# Designing a nanobody against a DUF503 protein

The target is a DUF503 domain-containing protein from candidate-phyla bacteria.

Target sequence: MVVGVCYLELYDDTARSLKDKRRQLKSLKERLKNNFNICVIEVDYQDLWQRSRLAVITGGDRGSVDRTLNHVINFVRKERNFTLLNYDFERR

Starting nanobody (numbered sequentially, not by an antibody scheme): QVQLVESGGGLVQAGGSLRLSCAASGFPFSRYNVYWYRQAPGKEREWVAAISSDGDDTEYADSVKGRFTISRDNAKNTVYLQMNSLKPEDTAVYYCYVDRGVEYWGQGTQVTVSA

Co-folded model of the target and the binder:
Amino acid sequence: MVVGVCYLELYDDTARSLKDKRRQLKSLKERLKNNFNICVIEVDYQDLWQRSRLAVITGGDRGSVDRTLNHVINFVRKERNFTLLNYDFERR
Amino acid sequence: QVQLVESGGGLVQAGGSLRLSCAASGFPFSRYNVYWYRQAPGKEREWVAAISSDGDDTEYADSVKGRFTISRDNAKNTVYLQMNSLKPEDTAVYYCYVDRGVEYWGQGTQVTVSA
């Protein structure tokens, strides 16, 4: 059993307030958790309205962890409200 | 080329006031949110305040709420930070910052608050 962590860095050029960011990010986090067996934590940029860093965490055998995290990345790439600026994998 | 230039810093006694300016050039300023950060010696840079592109939304760090006011004049491509009731703990270099997907920082302006 392994634990995988994927860090996602997101940009929303339409957000004009912290309230806008909270609403859009909450919606994304809920949709991610509904589609995947993962934990999603906000880990940076809490003070910026247009930039976010999420940690996506999942466990299982190595193959299932890799598939889940790749599916999460692809899901986020299709988001209309966010640009995926960068991502980074870790296994632990 | 994008430029952010802070000014208005200086030495002031506790309880005093300063007004900082951030003059912007090289990009469509009125389309972007603007942030103030500060960094005291030996500490990490910390967020102070933010203002939306049209000026209608503002937010403040808890440590400055009620004392600091952020504003902007889009016709002058300038953001202001009015700092009232200054405390020695407000001593820092103050930076303006814009996030266009790529981060832009000003050079900073020193604020020193004496006891």

Every structure here, and every gain or loss in binding, is a computational estimate and not a measurement.

## CDR1 and CDR2 beside the target's loops

Problem: Binder Y35, in CDR1, rests against target L48 and W49 and hydrogen-bonds to the W49 backbone. Binder D54, in CDR2, forms a salt bridge with target R16. What do Y35F and D54L do together?

Solution: The design is predicted to bind more weakly, and has no reliable pose. Losing the hydroxyl, the negative charge or both could be responsible. The starting nanobody remains the parent sequence, the best so far, on which the next design is built.

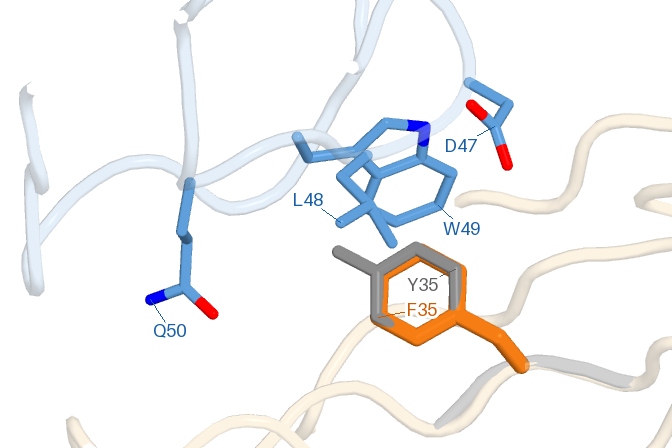
Y35F overlaid on the parent's pose near target L48 and W49, with the old side chain gray, the new one orange and target residues blue. Dashes in these pictures mark polar contacts in a single prediction; the description keeps to bonds found in a majority of the models.

Problem: Binder S52, in CDR2, only grazes target R16 and W49. How does S52V fare?

Solution: Predicted affinity falls, and the substitution is dropped. The pose is uncertain, but a branched valine may need more room than this spot offers.

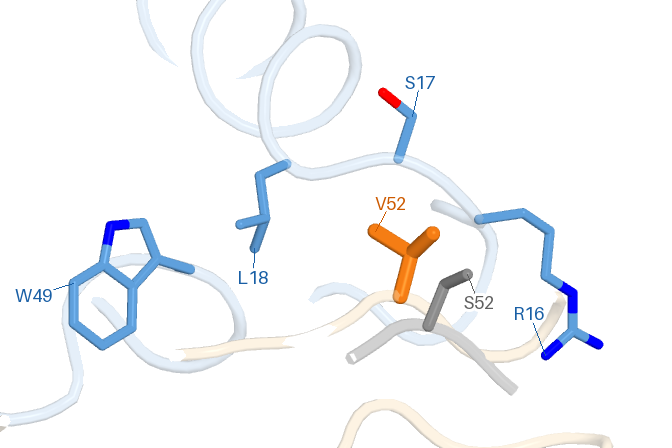
S52V beside target R16 and W49.

Problem: Y35F removes the hydroxyl from the ring lying on target L48 and W49, while S52Q lengthens the serine near target R16. What follows?

Solution: This design scores below the parent sequence and cannot be placed with confidence. A lost backbone hydrogen bond and crowding at binder position 52 are both plausible causes.

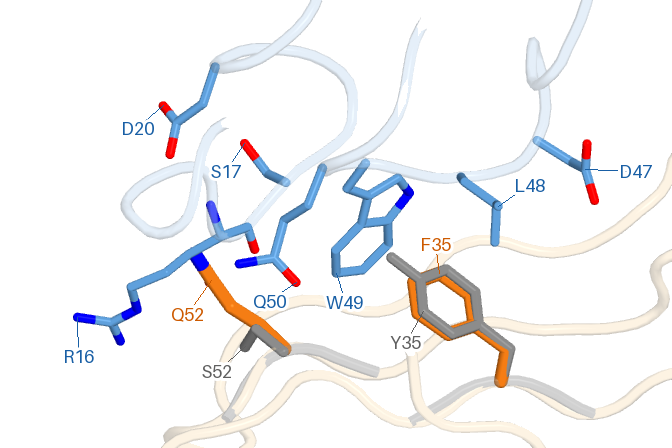
Y35F and S52Q overlaid on the parent's pose near target R16, L48 and W49.

Problem: What happens when D54R alone reverses the charge of the binder residue paired with target R16?

Solution: The nanobody is predicted to bind more weakly, so D54 stays. No dependable pose emerges, though trading a salt bridge for neighbouring positive charges is a likely explanation.

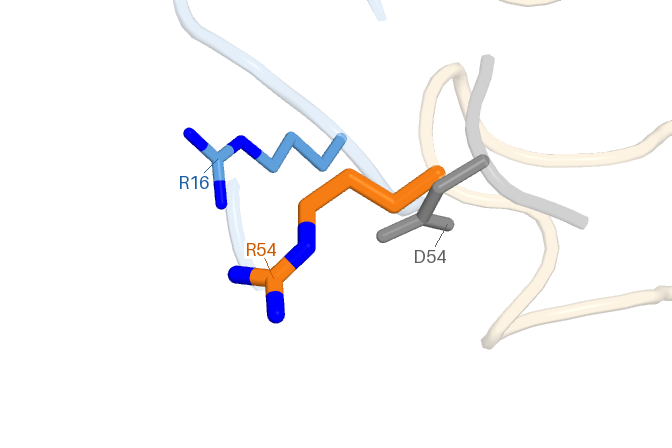
D54R next to target R16.

## CDR3 and its neighbouring loops

Problem: Binder G101, in CDR3, makes a backbone hydrogen bond to target R51. How does G101L do when paired with S52A, at the edge of target W49?

Solution: Predicted affinity falls, and neither substitution is kept. With an unresolved pose and both changes made at once, the cause is unclear.

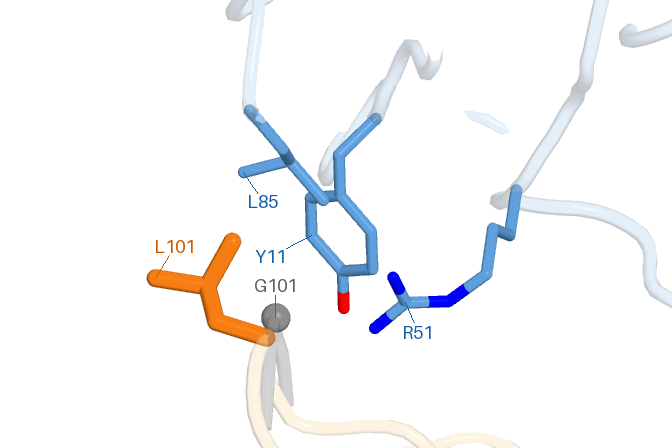
G101L among target Y11, R51 and L85.

Problem: Binder Y32, in CDR1, brushes target Y11, and binder E103, in CDR3, lies against target R51. What is the effect of Y32M with E103Y?

Solution: The pair scores below the parent sequence and is set aside. The model finds no convincing pose, so contacts cannot show which change matters.

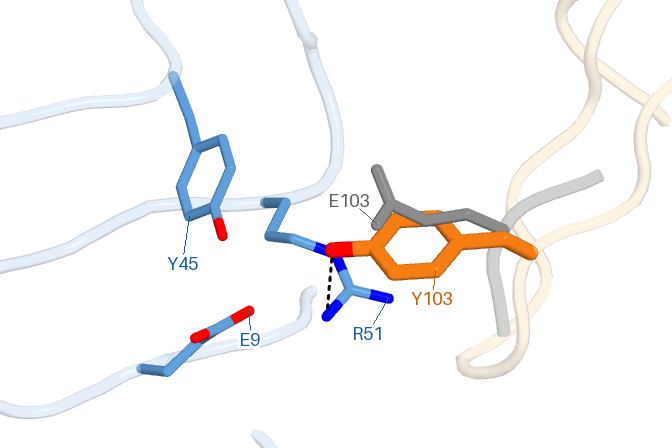
E103Y near target Y45 and R51.

Problem: Binder D57, in CDR2, lightly touches target R16, S17 and W49, while binder R100, in CDR3, skims target Y11. What do D57L and R100K bring?

Solution: This design is predicted to bind more weakly and is discarded. Its placement is uncertain, although leucine may be a poor match for the largely polar surroundings of target S17.

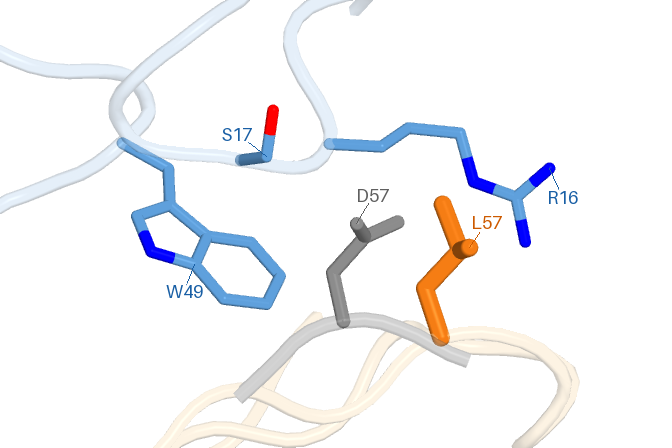
D57L near target R16, S17 and W49.

Problem: Binder N33, in CDR1, contacts target W49 and hydrogen-bonds to target Q50 and the A15 backbone. Binder G101 meets target R51 through its backbone. What comes of N33P with G101I?

Solution: Predicted affinity rises, and this becomes the parent sequence. P33 gives up the hydrogen bonds but nestles against target W49 and Q50. I101 keeps the backbone bond and adds packing with target Y11 and L85. Elsewhere, binder S52 settles against target W49, while binder Y37 and E103 draw back from target L48 and R51.

Proline may steady CDR1, and isoleucine may cover a hydrophobic patch, but their shares cannot be separated. The earlier leucine at 101 differed in both shape and partner substitution, so hydrophobicity alone is no guarantee.

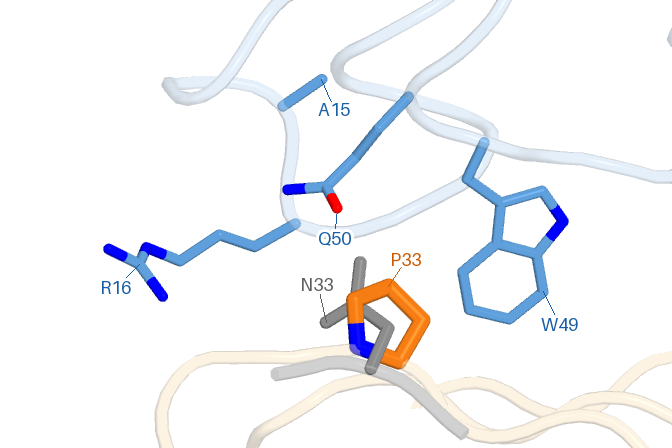
N33P beside target A15, W49 and Q50.

Problem: Binder D57 now rests on target S17, and binder R100 still hardly reaches target Y11. How do D57N and R100T perform?

Solution: The design scores above the parent sequence, and both substitutions carry forward. N57 and T100 touch the same residues as before, so contacts do not explain the gain.

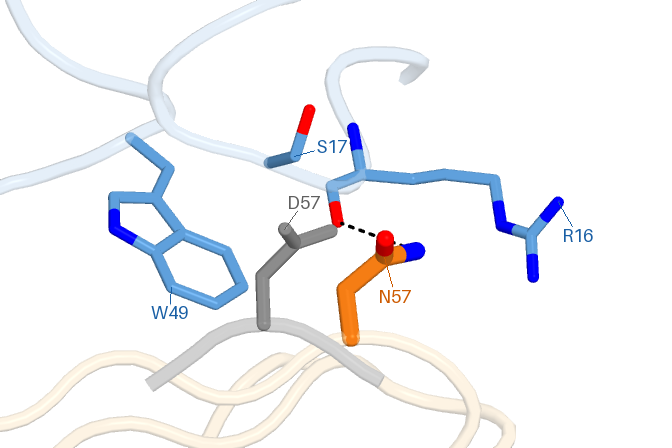
D57N near target R16, S17 and W49.

Problem: Binder P33 sits against target W49 and Q50, and binder T100 lies at the fringe of target Y11. What results from P33D with T100W?

Solution: Predicted affinity falls sharply, leaving the parent sequence in place. There is no trustworthy pose. A charge against the target's tryptophan could be costly, as could a bulky ring in CDR3.

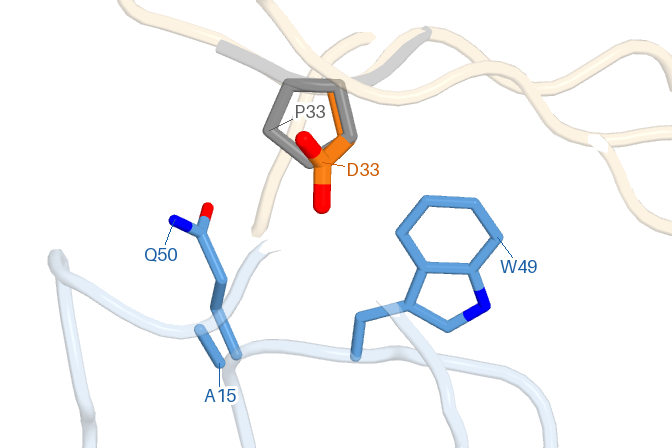
P33D overlaid on the parent's pose near target A15, W49 and Q50.

Problem: Binder S52 leans on target W49, while binder E103 now makes only glancing contact with target Y45 and R51. What do S52G and E103R do?

Solution: The nanobody is predicted to bind more tightly and becomes the parent sequence. R103 hydrogen-bonds to target Y45 and lies along target R51, despite their shared positive charge. G52 scarcely touches the target, and binder N57 now reaches target W49. The new bond may outweigh the repulsion, or removing the serine may let CDR2 sit closer.

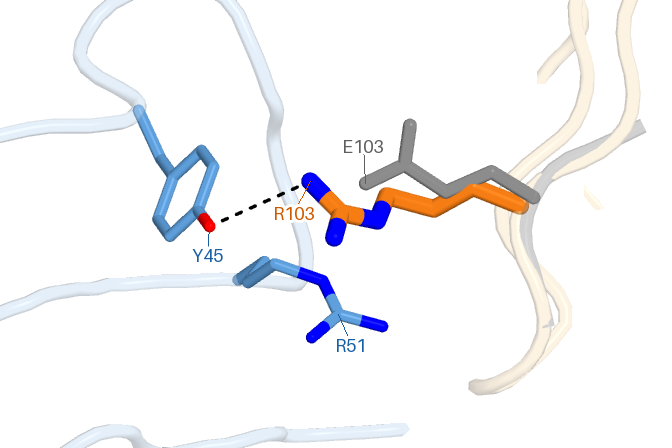
E103R beside target Y45 and R51.

Problem: Binder Y97, in CDR3, presses against target L48. What happens when Y97F removes its hydroxyl?

Solution: Predicted affinity rises, so F97 joins the parent sequence. The ring still meets target L48. Since this substitution comes alone, the gain is its own, probably because a wholly nonpolar ring suits the leucine and avoids burying a hydroxyl.

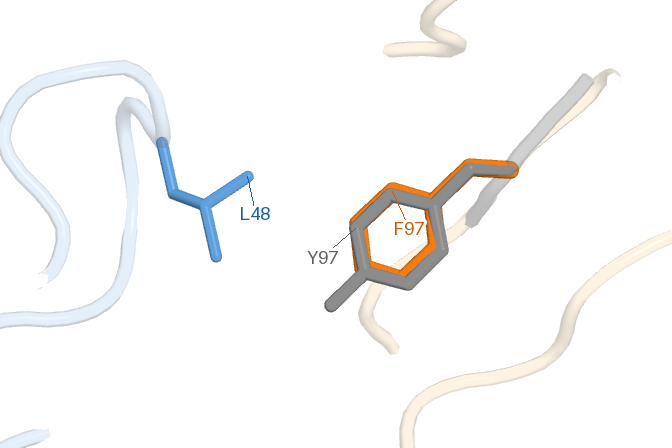
Y97F against target L48.

## Around target W49, Q50 and R16

Problem: How does P33Y fare, placing an aromatic ring where the binder's proline meets target W49 and Q50?

Solution: It scores far below the parent sequence, and P33 stays. Y33 touches target R16, W49 and Q50, and hydrogen-bonds to Q50 and the backbone of R16 and S17. Binder W47 also reaches target W49, but binder Y37 and N57 lose their packing with target D47 and W49, respectively. The large ring may displace its neighbours, or CDR1 may miss proline's rigidity. Added contacts need not mean a better fit.

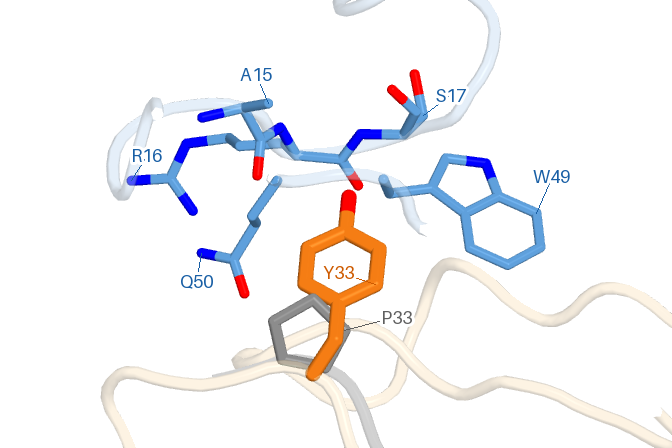
P33Y among target R16, S17, W49 and Q50.

Problem: Binder Y35 covers target L48 and W49 and bonds to the W49 backbone. Binder R103 engages target Y45 and R51. What follows from Y35R with R103L?

Solution: The design is predicted to bind much more weakly and is dropped. No pose is credible. Arginine would bring charge to a hydrophobic surface, and leucine cannot hydrogen-bond to target Y45, so either could contribute.

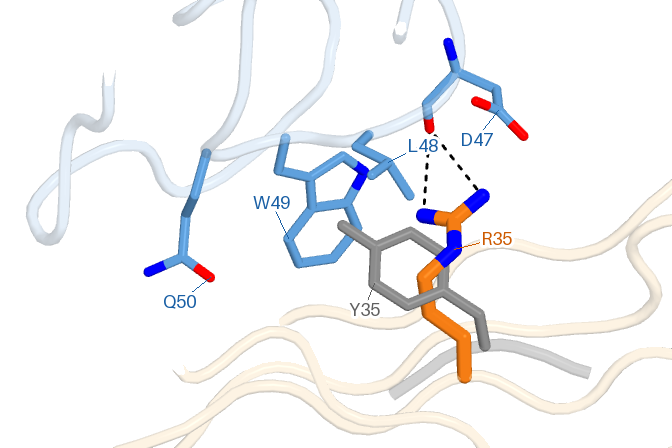
Y35R near target L48 and W49.

Problem: Binder P33 fits against target W49 and Q50, and binder G52 just skirts W49. What is the effect of P33F with G52N?

Solution: Predicted affinity falls steeply, and neither is retained. F33 contacts target A15, R16, W49 and Q50. N52 touches target W49 and hydrogen-bonds to the target R16 backbone, while binder N57 loses a bond it was making there. The result echoes P33Y and suggests that position 33 tolerates bulk poorly, though N52 may share the cost.

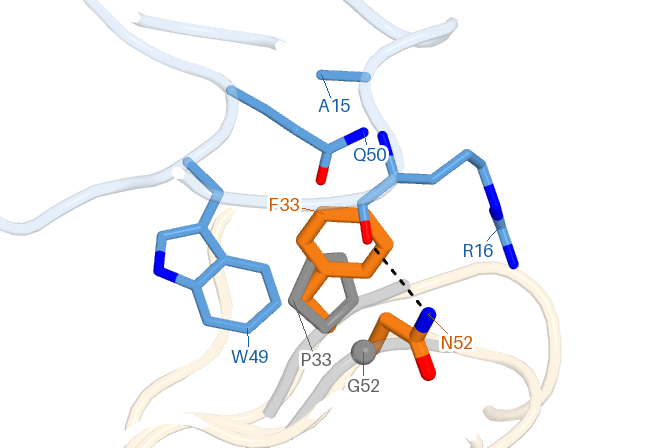
P33F and G52N near target A15, R16, W49 and Q50.

Problem: Neither binder V34, in CDR1, nor binder S53, in CDR2, touches the target consistently. What do V34M and S53P do?

Solution: This design is predicted to bind more tightly and takes over as the parent sequence. P53 rests against target R16, while M34 makes no lasting contact. Binder N57 again loses its bond to the R16 backbone, so that bond appears dispensable. Proline may help shape CDR2 around the arginine, and methionine may act through the nanobody's own core.

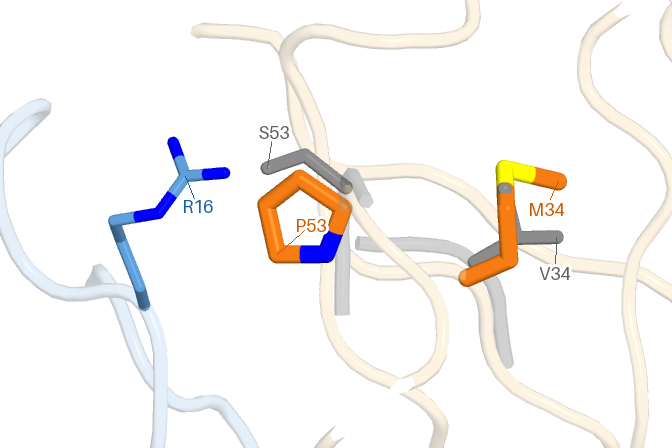
S53P and V34M, shown with target R16.

Problem: Y35M replaces the binder ring on target L48 and W49, and G52F adds a ring where glycine grazes target R16 and W49. How does the pair score?

Solution: It scores far below the parent sequence, with no well-defined pose. Methionine lacks tyrosine's ring and hydroxyl, and phenylalanine probably crowds position 52. Neither is adopted.

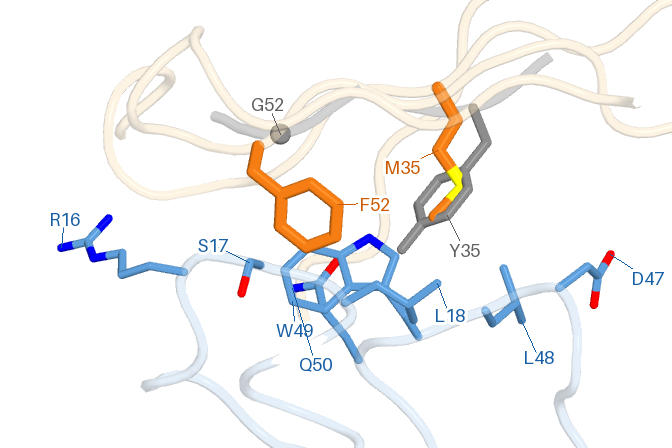
Y35M and G52F near target R16, L48 and W49.

## The flanks at target Y11 and L18

Problem: Binder D99, in CDR3, forms a salt bridge with target R51 and meets target Y11 through packing and a backbone hydrogen bond. Binder Y32 brushes target Y11 and Q50. What comes of Y32S with D99W?

Solution: Predicted affinity falls a long way, and the parent sequence stands. The pose is unreliable. Replacing the salt bridge with a large ring is a likely cause, but Y32S may also matter.

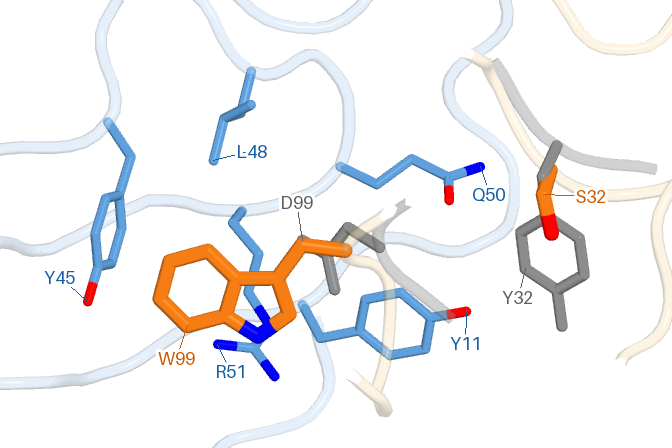
D99W and Y32S near target Y11, Q50 and R51.

Problem: In CDR2, binder P53 rests on target R16, and binder E59 lies against target L18 and W49. What do P53D and E59M do?

Solution: The nanobody is predicted to bind more weakly, so both are left out. M59 keeps the glutamate's contacts. D53 forms a salt bridge with target R16, but binder D54 loses its own, and binder N57 leaves target S17. The bridge seems merely to move, perhaps at the expense of the loop's shape.

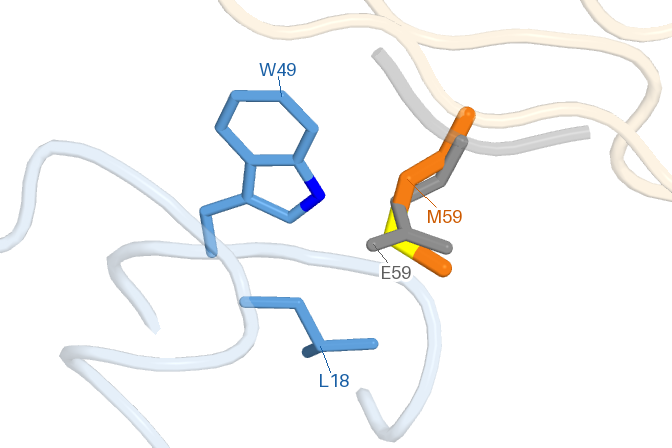
E59M beside target L18 and W49.

## What the target asks of a binder

The best design carries N33P, V34M, S52G, S53P, D57N, Y97F, R100T, G101I and E103R. It is predicted to bind far more tightly than the starting nanobody, with a confidently modelled interface.

Final sequence: QVQLVESGGGLVQAGGSLRLSCAASGFPFSRYPMYWYRQAPGKEREWVAAIGPDGDNTEYADSVKGRFTISRDNAKNTVYLQMNSLKPEDTAVYYCFVDTIVRYWGQGTQVTVSA

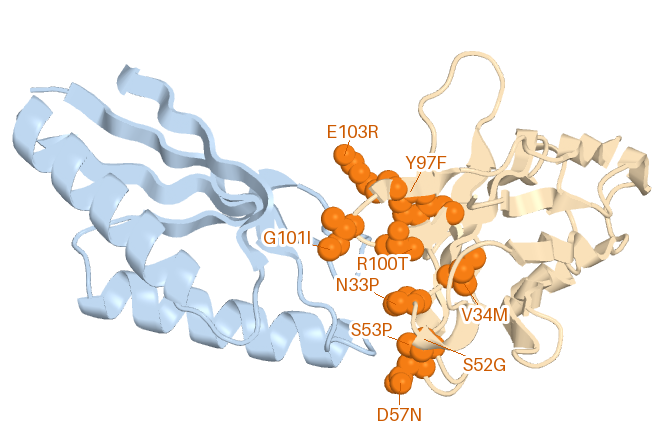
The final complex, with the target pale blue, the binder pale orange and side chains that differ from the start as orange spheres.

The predictions favor a close fit around target L48 and W49, with compact P33, nonpolar F97 and the ring and hydroxyl of Y35 on the binder. Binder A50, N57 and E59 also border W49, while framework residues Y37 and W47 meet target D47. Those framework residues and A50 were never varied.

At target R16, the predictions favor acidic D54 with P53 alongside. In CDR3, they favor acidic D99 for target R51, hydrophobic I101 for target Y11 and L85, and a long hydrogen-bond donor, R103, for target Y45.

They argue against aromatic or acidic residues at binder position 33, anything larger than serine at 52, replacing Y35, and removing the acids at 54 or 99. Only Y97F, P33Y, S52V and D54R were tried alone, so the other preferences are less certain.